The binder covered a largely helical surface of a DUF7344 domain-containing protein from Halobacteria, where a patch of leucines and other uncharged residues was bordered by acidic and basic side chains.

Target sequence: MSDDGFRDSGDGNTSESPVPDSITRNQTVTEGLDIVCSLLASPRRRYLLYYLLSLDDAVGELDAAVNAVQAYEAAGNRTDNPPPRESLKIDLHHNHLPRLAETRNCAYDRRRGTIRFTPHPTLEELVEHTRYKELN

Starting minibinder (93 residues): SRPRLRFRFRFRNEENFKEQLKFFQSKLEEFKNGEFKKIEPEKLEILLDLFDIFIEDAEKYLKENPSEELKKIYEEYKKDAEEILAKIKKLLQ

A model of the two together, with the target as the first chain:
């Protein structure tokens, strides 16, 4: 028993890699879960994540993300007056994509507007969970 | 239509079980102190869902891996958790 090898990538639930030494266990389930829950607390960030989850090859574009989020927000009736497309693009570019990149859930090329979606397994599972509940 | 996906907790051993239980014990204490009111409503709903899932998965683990020590600490936690979570869920309705 005595071996506590969690994955560093936030996957505490599904699979085990070779057991790391105790130093690599500094990330706890509490830290990983709290971070993931905070990422999912923004409706707009959830819509962005749903777009990213839908990508066959995990590669997306800022403009496509803006279109998808705009459609999600229109369908969800979150406001009487949806924001201008330009405002949404600025918010994704300056706020939400950097937040996902900072937590290593994507690689965002700000100059080219390209996104590579690299979610931790815990985030991916919880996004699928919230997507089902929110979009049904 | 039924849920297509459910998040699940998995417990590698007793130490890992205690470690994950500590997360939920800590959150429960925050809730008792009224700190749940500072949490964004959508984040709180996700956390409440995680509490329900944890209870289910923890009980499955304890049934499959009997331990008097773990059972004792878990049952004390569960009694408080069920009461507090029910109150919060009612307030959110």
């Amino acid at each position: 028993m005595s071996d506590d090898g969690f994955r560093d990538s936030g996957d505490g639930n599904t699979s085990e890699s070779p057991v790391p030494d105790s130093i690599t266990r500094n990330q706890t389930v509490t830290e990983g879960l709290d971070i993931v829950c905070s990422l999912l607390a923004s409706p707009r960030r959830r819509y962005l994540l749903y777009y990213l989850l839908s990508l066959d090859d995990a590669v997306g574009e800022l403009d496509a993300a803006v279109n998808a989020v705009q459609a999600y927000e229109a369908a969800g009736n979150r406001t009487d007056n949806p924001p201008p497309r330009e405002s949404l693009k600025i918010d994704l570019h300056h706020n939400h994509l950097p937040r996902l990149a900072e937590t290593r859930n994507c690689a965002y090329d700000r100059r080219r507007g390209t996104i590579r979606f690299t979610p931790h397994p815990t985030l991916e599972e919880l996004v699928e969970h919230t997507r089902y509940k929110e979009l049904n | 239509s039924r849920p297509r996906l459910r998040f699940r907790f998995r417990f590698r051993n007793e130490e890992n079980f205690k470690e994950q239980l500590k997360f939920f014990q800590s959150k429960l204490e925050e809730f008792k102190n009224g700190e749940f009111k500072k949490i964004e409503p959508e984040k709180l709903e996700i956390l409440l869902d995680l509490f329900d899932i944890f209870i289910e998965d923890a009980e499955k683990y304890l049934k499959e891996n009997p331990s008097e020590e773990l059972k004792k600490i878990y049952e004390e936690y569960k009694k408080d958790a069920e009461e507090i979570l029910a109150k919060i869920k009612k307030l959110l309705q």

All structures were computed, and each change in binding reflected how a structure prediction model rated the variant's interface, not a measurement. Each trial edited the baseline, the best binder up to that point, and was compared with it.

## Trial 1: positions 7 and 23

F7->I altered a loop residue lying against target T122, E125 and L126, and F23->W enlarged a helix 1 ring resting on target T30 and L33. The result was a large predicted loss. The binder could not be placed reliably, suggesting that one or both sites were sensitive to side-chain shape.

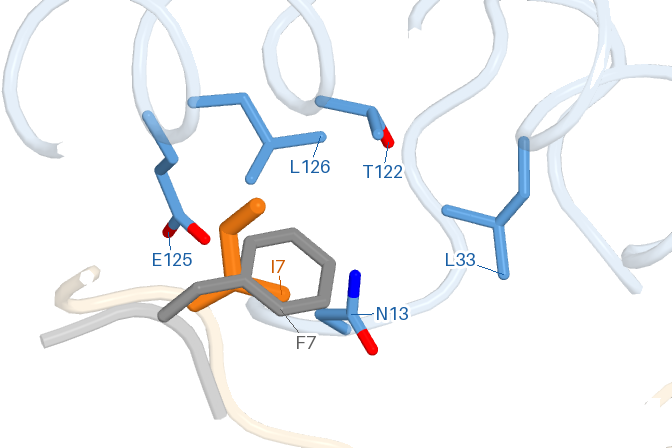
F7->I on the baseline pose near target L33, T122, E125 and L126, with the old side chain gray, the new one orange and target residues blue. Throughout, dashed lines are the polar contacts of just the one model drawn; only those that persist from model to model count as bonds in the text.

## Trial 2: positions 20 and 40

Q20->L in helix 1 and E40->V in a loop replaced polar residues that grazed target V29 and A41, respectively. The pair was predicted to weaken binding. L20 settled against target V29, but the binder shifted, and its K43 met target A41 while losing a salt bridge to target D34. That loss may have outweighed the added packing.

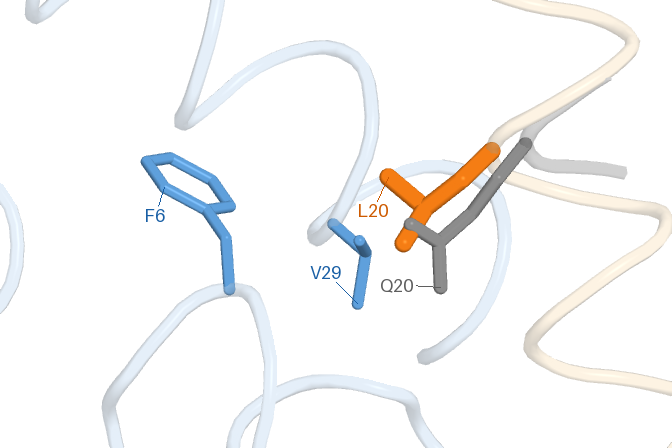
Q20->L beside target F6 and V29.

## Trial 3: positions 15 and 23

In helix 1, E15->D shortened a residue with no stable target contact, while F23->L removed the ring covering target T30 and L33. Together they were predicted to impair binding severely. No dependable pose emerged, perhaps because leucine filled the ring's space poorly, although neither edit was tested alone.

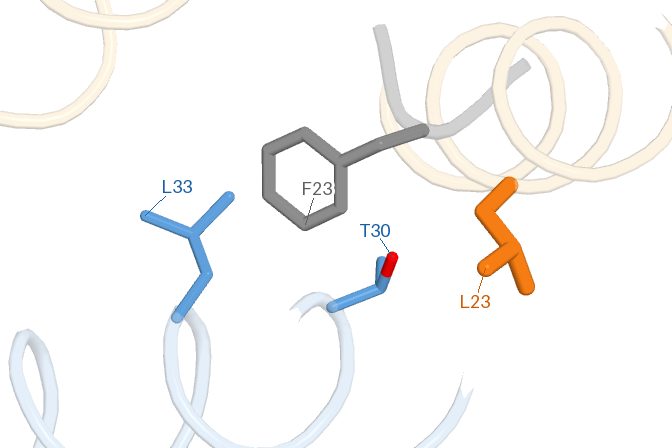
F23->L beside target T30 and L33.

## Trial 4: positions 13 and 15

N13->M and E15->K changed a loop residue and a helix 1 residue, neither in consistent contact with the target. A large predicted loss followed, and the binder's placement became uncertain. The contacts offered no explanation.

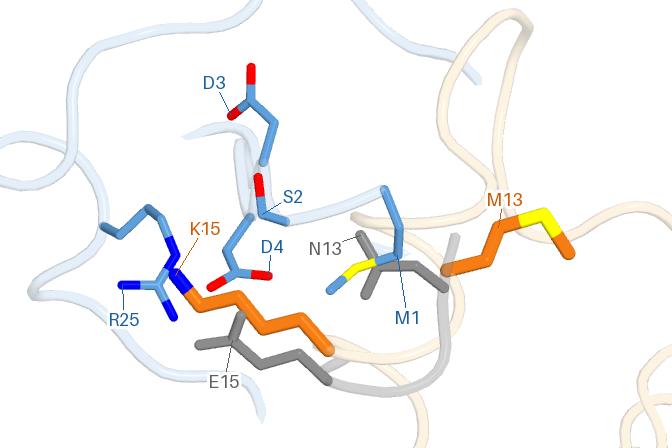
N13->M and E15->K on the baseline pose near target M1, S2, D3, D4 and R25.

## Trial 5: positions 43 and 47

In helix 2, K43->E reversed the charge of a residue that paired with target D34, touched C37 and hydrogen-bonded to S38. L47->W enlarged a neighbor resting on target C37. The edits were predicted to strengthen binding, and both entered the baseline.

E43 lay along target C37, S38 and A41, and W47 spanned target L33, D34 and C37, while binder F9 left target L33. The broad indole ring plausibly more than repaid the lost polar bonds, but the two edits' contributions were not separated.

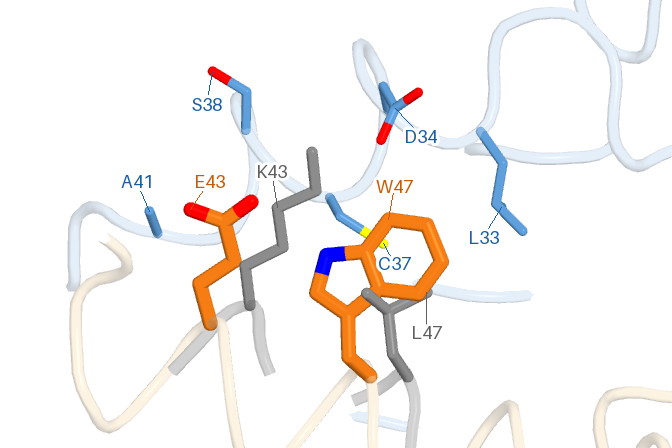
K43->E and L47->W with target L33, D34, C37, S38 and A41.

## Trial 6: positions 6 and 23

R6->W replaced a loop arginine that lacked a regular target partner, and F23->Y added a hydroxyl to the ring on target T30 and L33. This combination was predicted to diminish binding sharply. Without a reliable pose, the contacts could not show which edit was responsible.

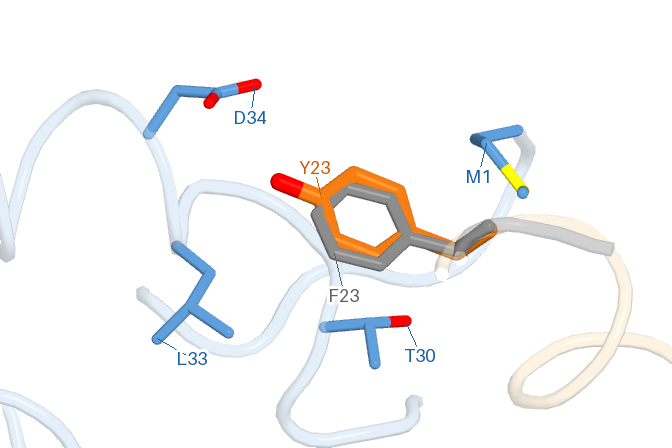
F23->Y on the baseline pose near target T30, L33 and D34.

## Trial 7: positions 12 and 23

R12->K, at a loop residue brushing target N26 and Q27, accompanied F23->Y at the ring over target T30 and L33. Predicted binding was essentially unchanged, and the baseline was retained. K12 grazed only target N26, while Y23 kept the ring's packing and hydrogen-bonded to target D34. Tyrosine thus appeared tolerated, casting suspicion on R6->W in trial 6.

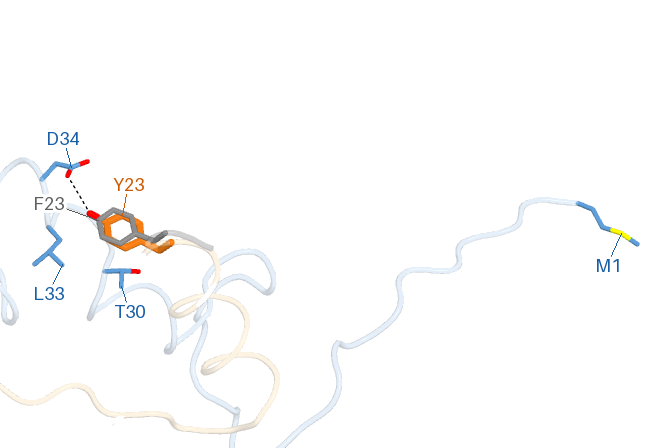
F23->Y with target T30, L33 and D34.

## Trial 8: positions 19 and 23

E19->M removed a helix 1 charge at the edge of target T28, and F23->W expanded the ring against target T30 and L33. The predicted loss was large, with no trustworthy placement. As in trial 1, tryptophan may have been too bulky here, though each trial included a second edit.

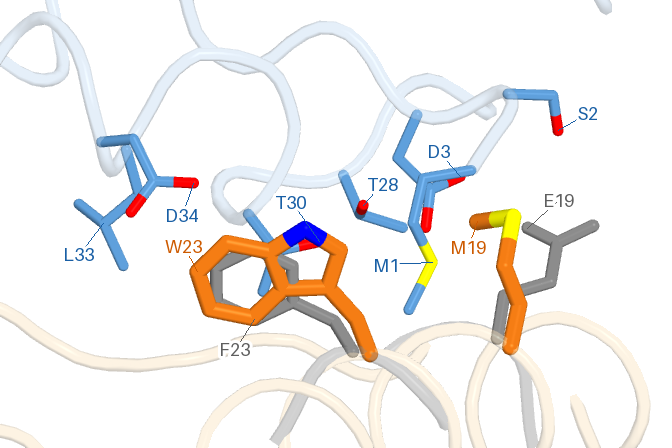
E19->M and F23->W on the baseline pose near target T28, T30, L33 and D34.

## Trial 9: positions 5 and 9

L5->V and F9->V shrank loop residues that rested on target E128 and V29, respectively. They were predicted to impair binding. V5 still reached target E128, but V9 made no lasting contact, so the missing ring was the likelier cause.

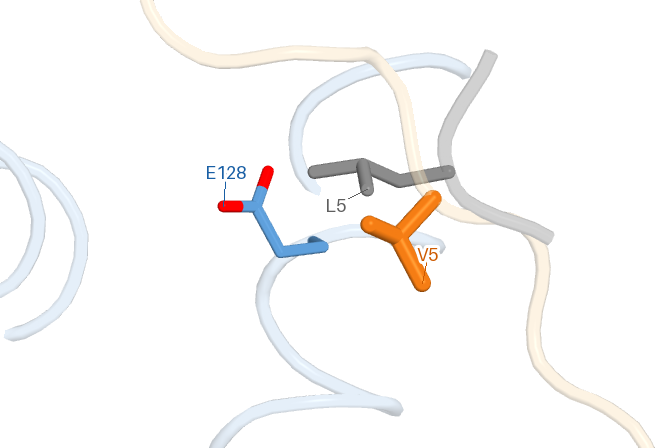
L5->V beside target E128.

## Trial 10: positions 24 and 42

F24->Y modified a helix 1 ring on target T30, and E42->L removed the helix 2 carboxylate paired with target R46. The edits were predicted to weaken binding greatly. In a shifted pose, Y24 only skimmed target L33, and L42 lay among target R46, T130, K133 and E134. Binder F7 lost target V29, E125 and L126, and binder R2 approached the like-charged target K133. Losing both the salt bridge and the F7 packing probably outweighed the contacts gained.

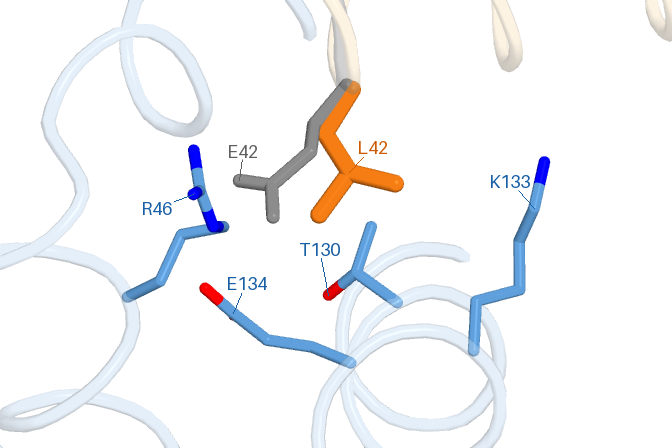
E42->L near target R46, T130, K133 and E134, with the old binder laid onto the new pose.

## Trial 11: positions 12 and 47

R12->N changed the loop residue lightly touching target N26 and Q27, and W47->L restored leucine where tryptophan covered target L33, D34 and C37. This brought a large predicted loss. L47 held no stable contact, although binder F9 gained target L33 and binder F23 gained target D34. Leucine had reached target C37 in the starting design, but seemed a poor substitute for the indole in this setting.

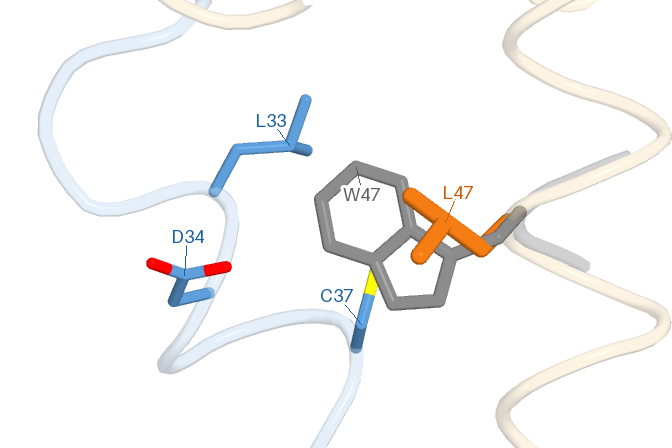
W47->L with target L33, D34 and C37.

## Trial 12: positions 24 and 43

F24->S removed the ring on target T30, and E43->R reversed the charge lying along target C37, S38 and A41. The pair was predicted to diminish binding substantially. The binder adopted a different pose, with S24 disengaged and R43 forming a salt bridge to target E61, touching T114 and hydrogen-bonding to the R112 backbone. Lysine at binder position 43 had fitted the original site, so arginine's shape or the lost ring seemed more likely causes than positive charge alone.

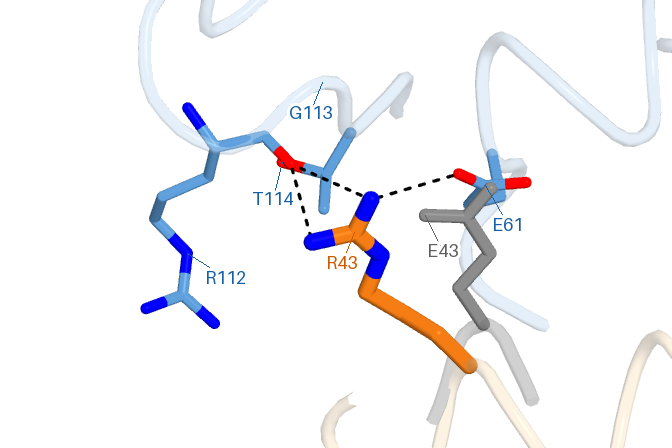
E43->R near target E61, R112, G113 and T114, with the old binder laid onto the new pose.

## Trial 13: positions 7 and 27

F7->L replaced the ring nestled among target V29, T122, E125 and L126, and K27->Y removed a helix 1 salt bridge to target D34. A large predicted loss resulted, leaving the pose unresolved. Leucine lacks a flat aromatic face and tyrosine a positive charge, so either edit could have removed an anchor.

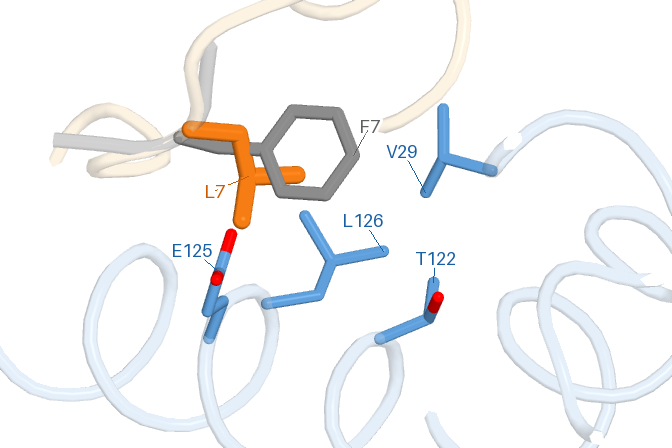
F7->L on the baseline pose near target V29, T122, E125 and L126.

## Trial 14: positions 47 and 50

In helix 2, W47->V shrank the residue over target L33, D34 and C37, while L50->F enlarged one bridging target L33 and L126. The edits were predicted to impair binding heavily, and no credible pose was found. Valine may have left a gap, or phenylalanine may have crowded the target's leucines.

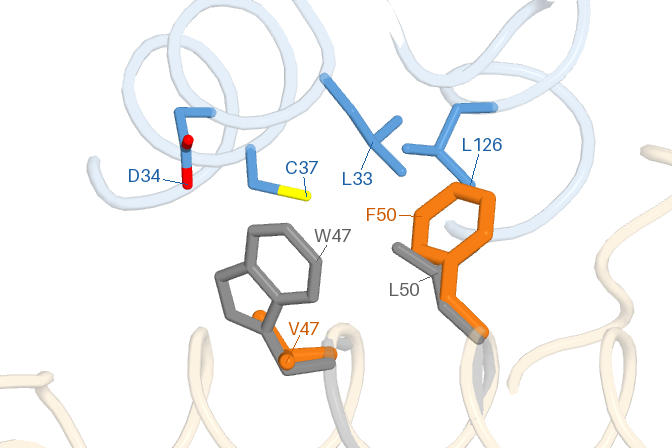
W47->V and L50->F on the baseline pose near target L33, D34, C37 and L126.

## Trial 15: positions 23 and 42

F23->Y, at the ring on target T30 and L33, was combined with E42->D, which shortened the acid paired with target R46. They produced a predicted gain and were carried forward.

Y23 kept its packing and hydrogen-bonded to target D34. D42 preserved the salt bridge and also pressed against target R46, while binder R2 gained packing and a hydrogen bond with target Y132. Because the Y23 bond had brought no net gain in trial 7, the snugger acid may have mattered, though it was never tested alone.

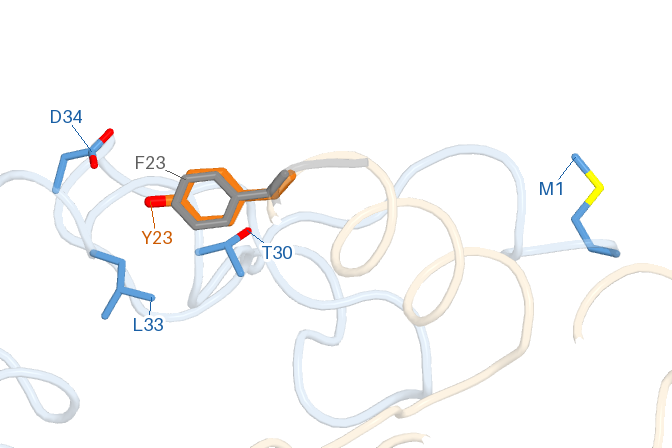
F23->Y beside target T30, L33 and D34.

## Trial 16: positions 6 and 19

R6->W and E19->R replaced residues that made only glancing contact with target H129 and T28, respectively. The predicted loss was again large, and the binder had no reliable placement. Such light contacts did not explain it, although R6->W had also featured in the loss in trial 6.

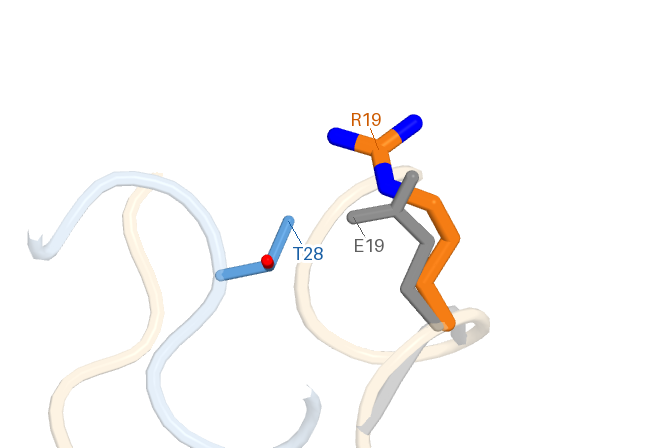
E19->R on the baseline pose near target T28.

## Final design and target preferences

The best design came from trial 15 and carried F23->Y, E42->D, K43->E and L47->W, which together were predicted to improve binding greatly over the start.

Final sequence: SRPRLRFRFRFRNEENFKEQLKYFQSKLEEFKNGEFKKIEPDELEIWLDLFDIFIEDAEKYLKENPSEELKKIYEEYKKDAEEILAKIKKLLQ

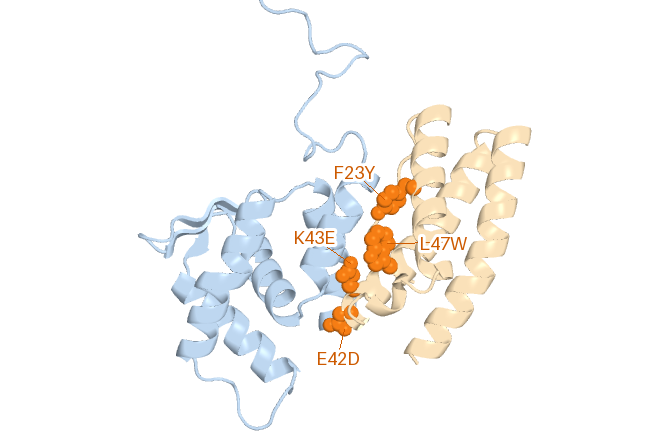
The final complex, with the target pale blue, the binder pale orange and side chains that differ from the start as orange spheres.

The predictions favored a hydrophobic center over target L33 and L126. Binder helix 2 supplied a broad aromatic at W47 and aliphatic side chains at I46 and L50, helix 1 supplied single rings at Y23 and F24, and the loop supplied F7 and F9. Around that center they favored complementary charges, with binder K27, D42 and D49 facing target D34, R46 and K133, respectively. Binder E43 lay along target C37, S38 and A41, and binder Y23 and R2 added hydrogen bonds to target D34 and Y132.

Because edits came in pairs, the warnings for single positions remained inferences. The predictions disfavored variants that replaced the rings at binder positions 7, 9, 23, 24 or 47 with smaller nonaromatic side chains, put tryptophan at 6 or 23, or removed the charges at 27 or 42.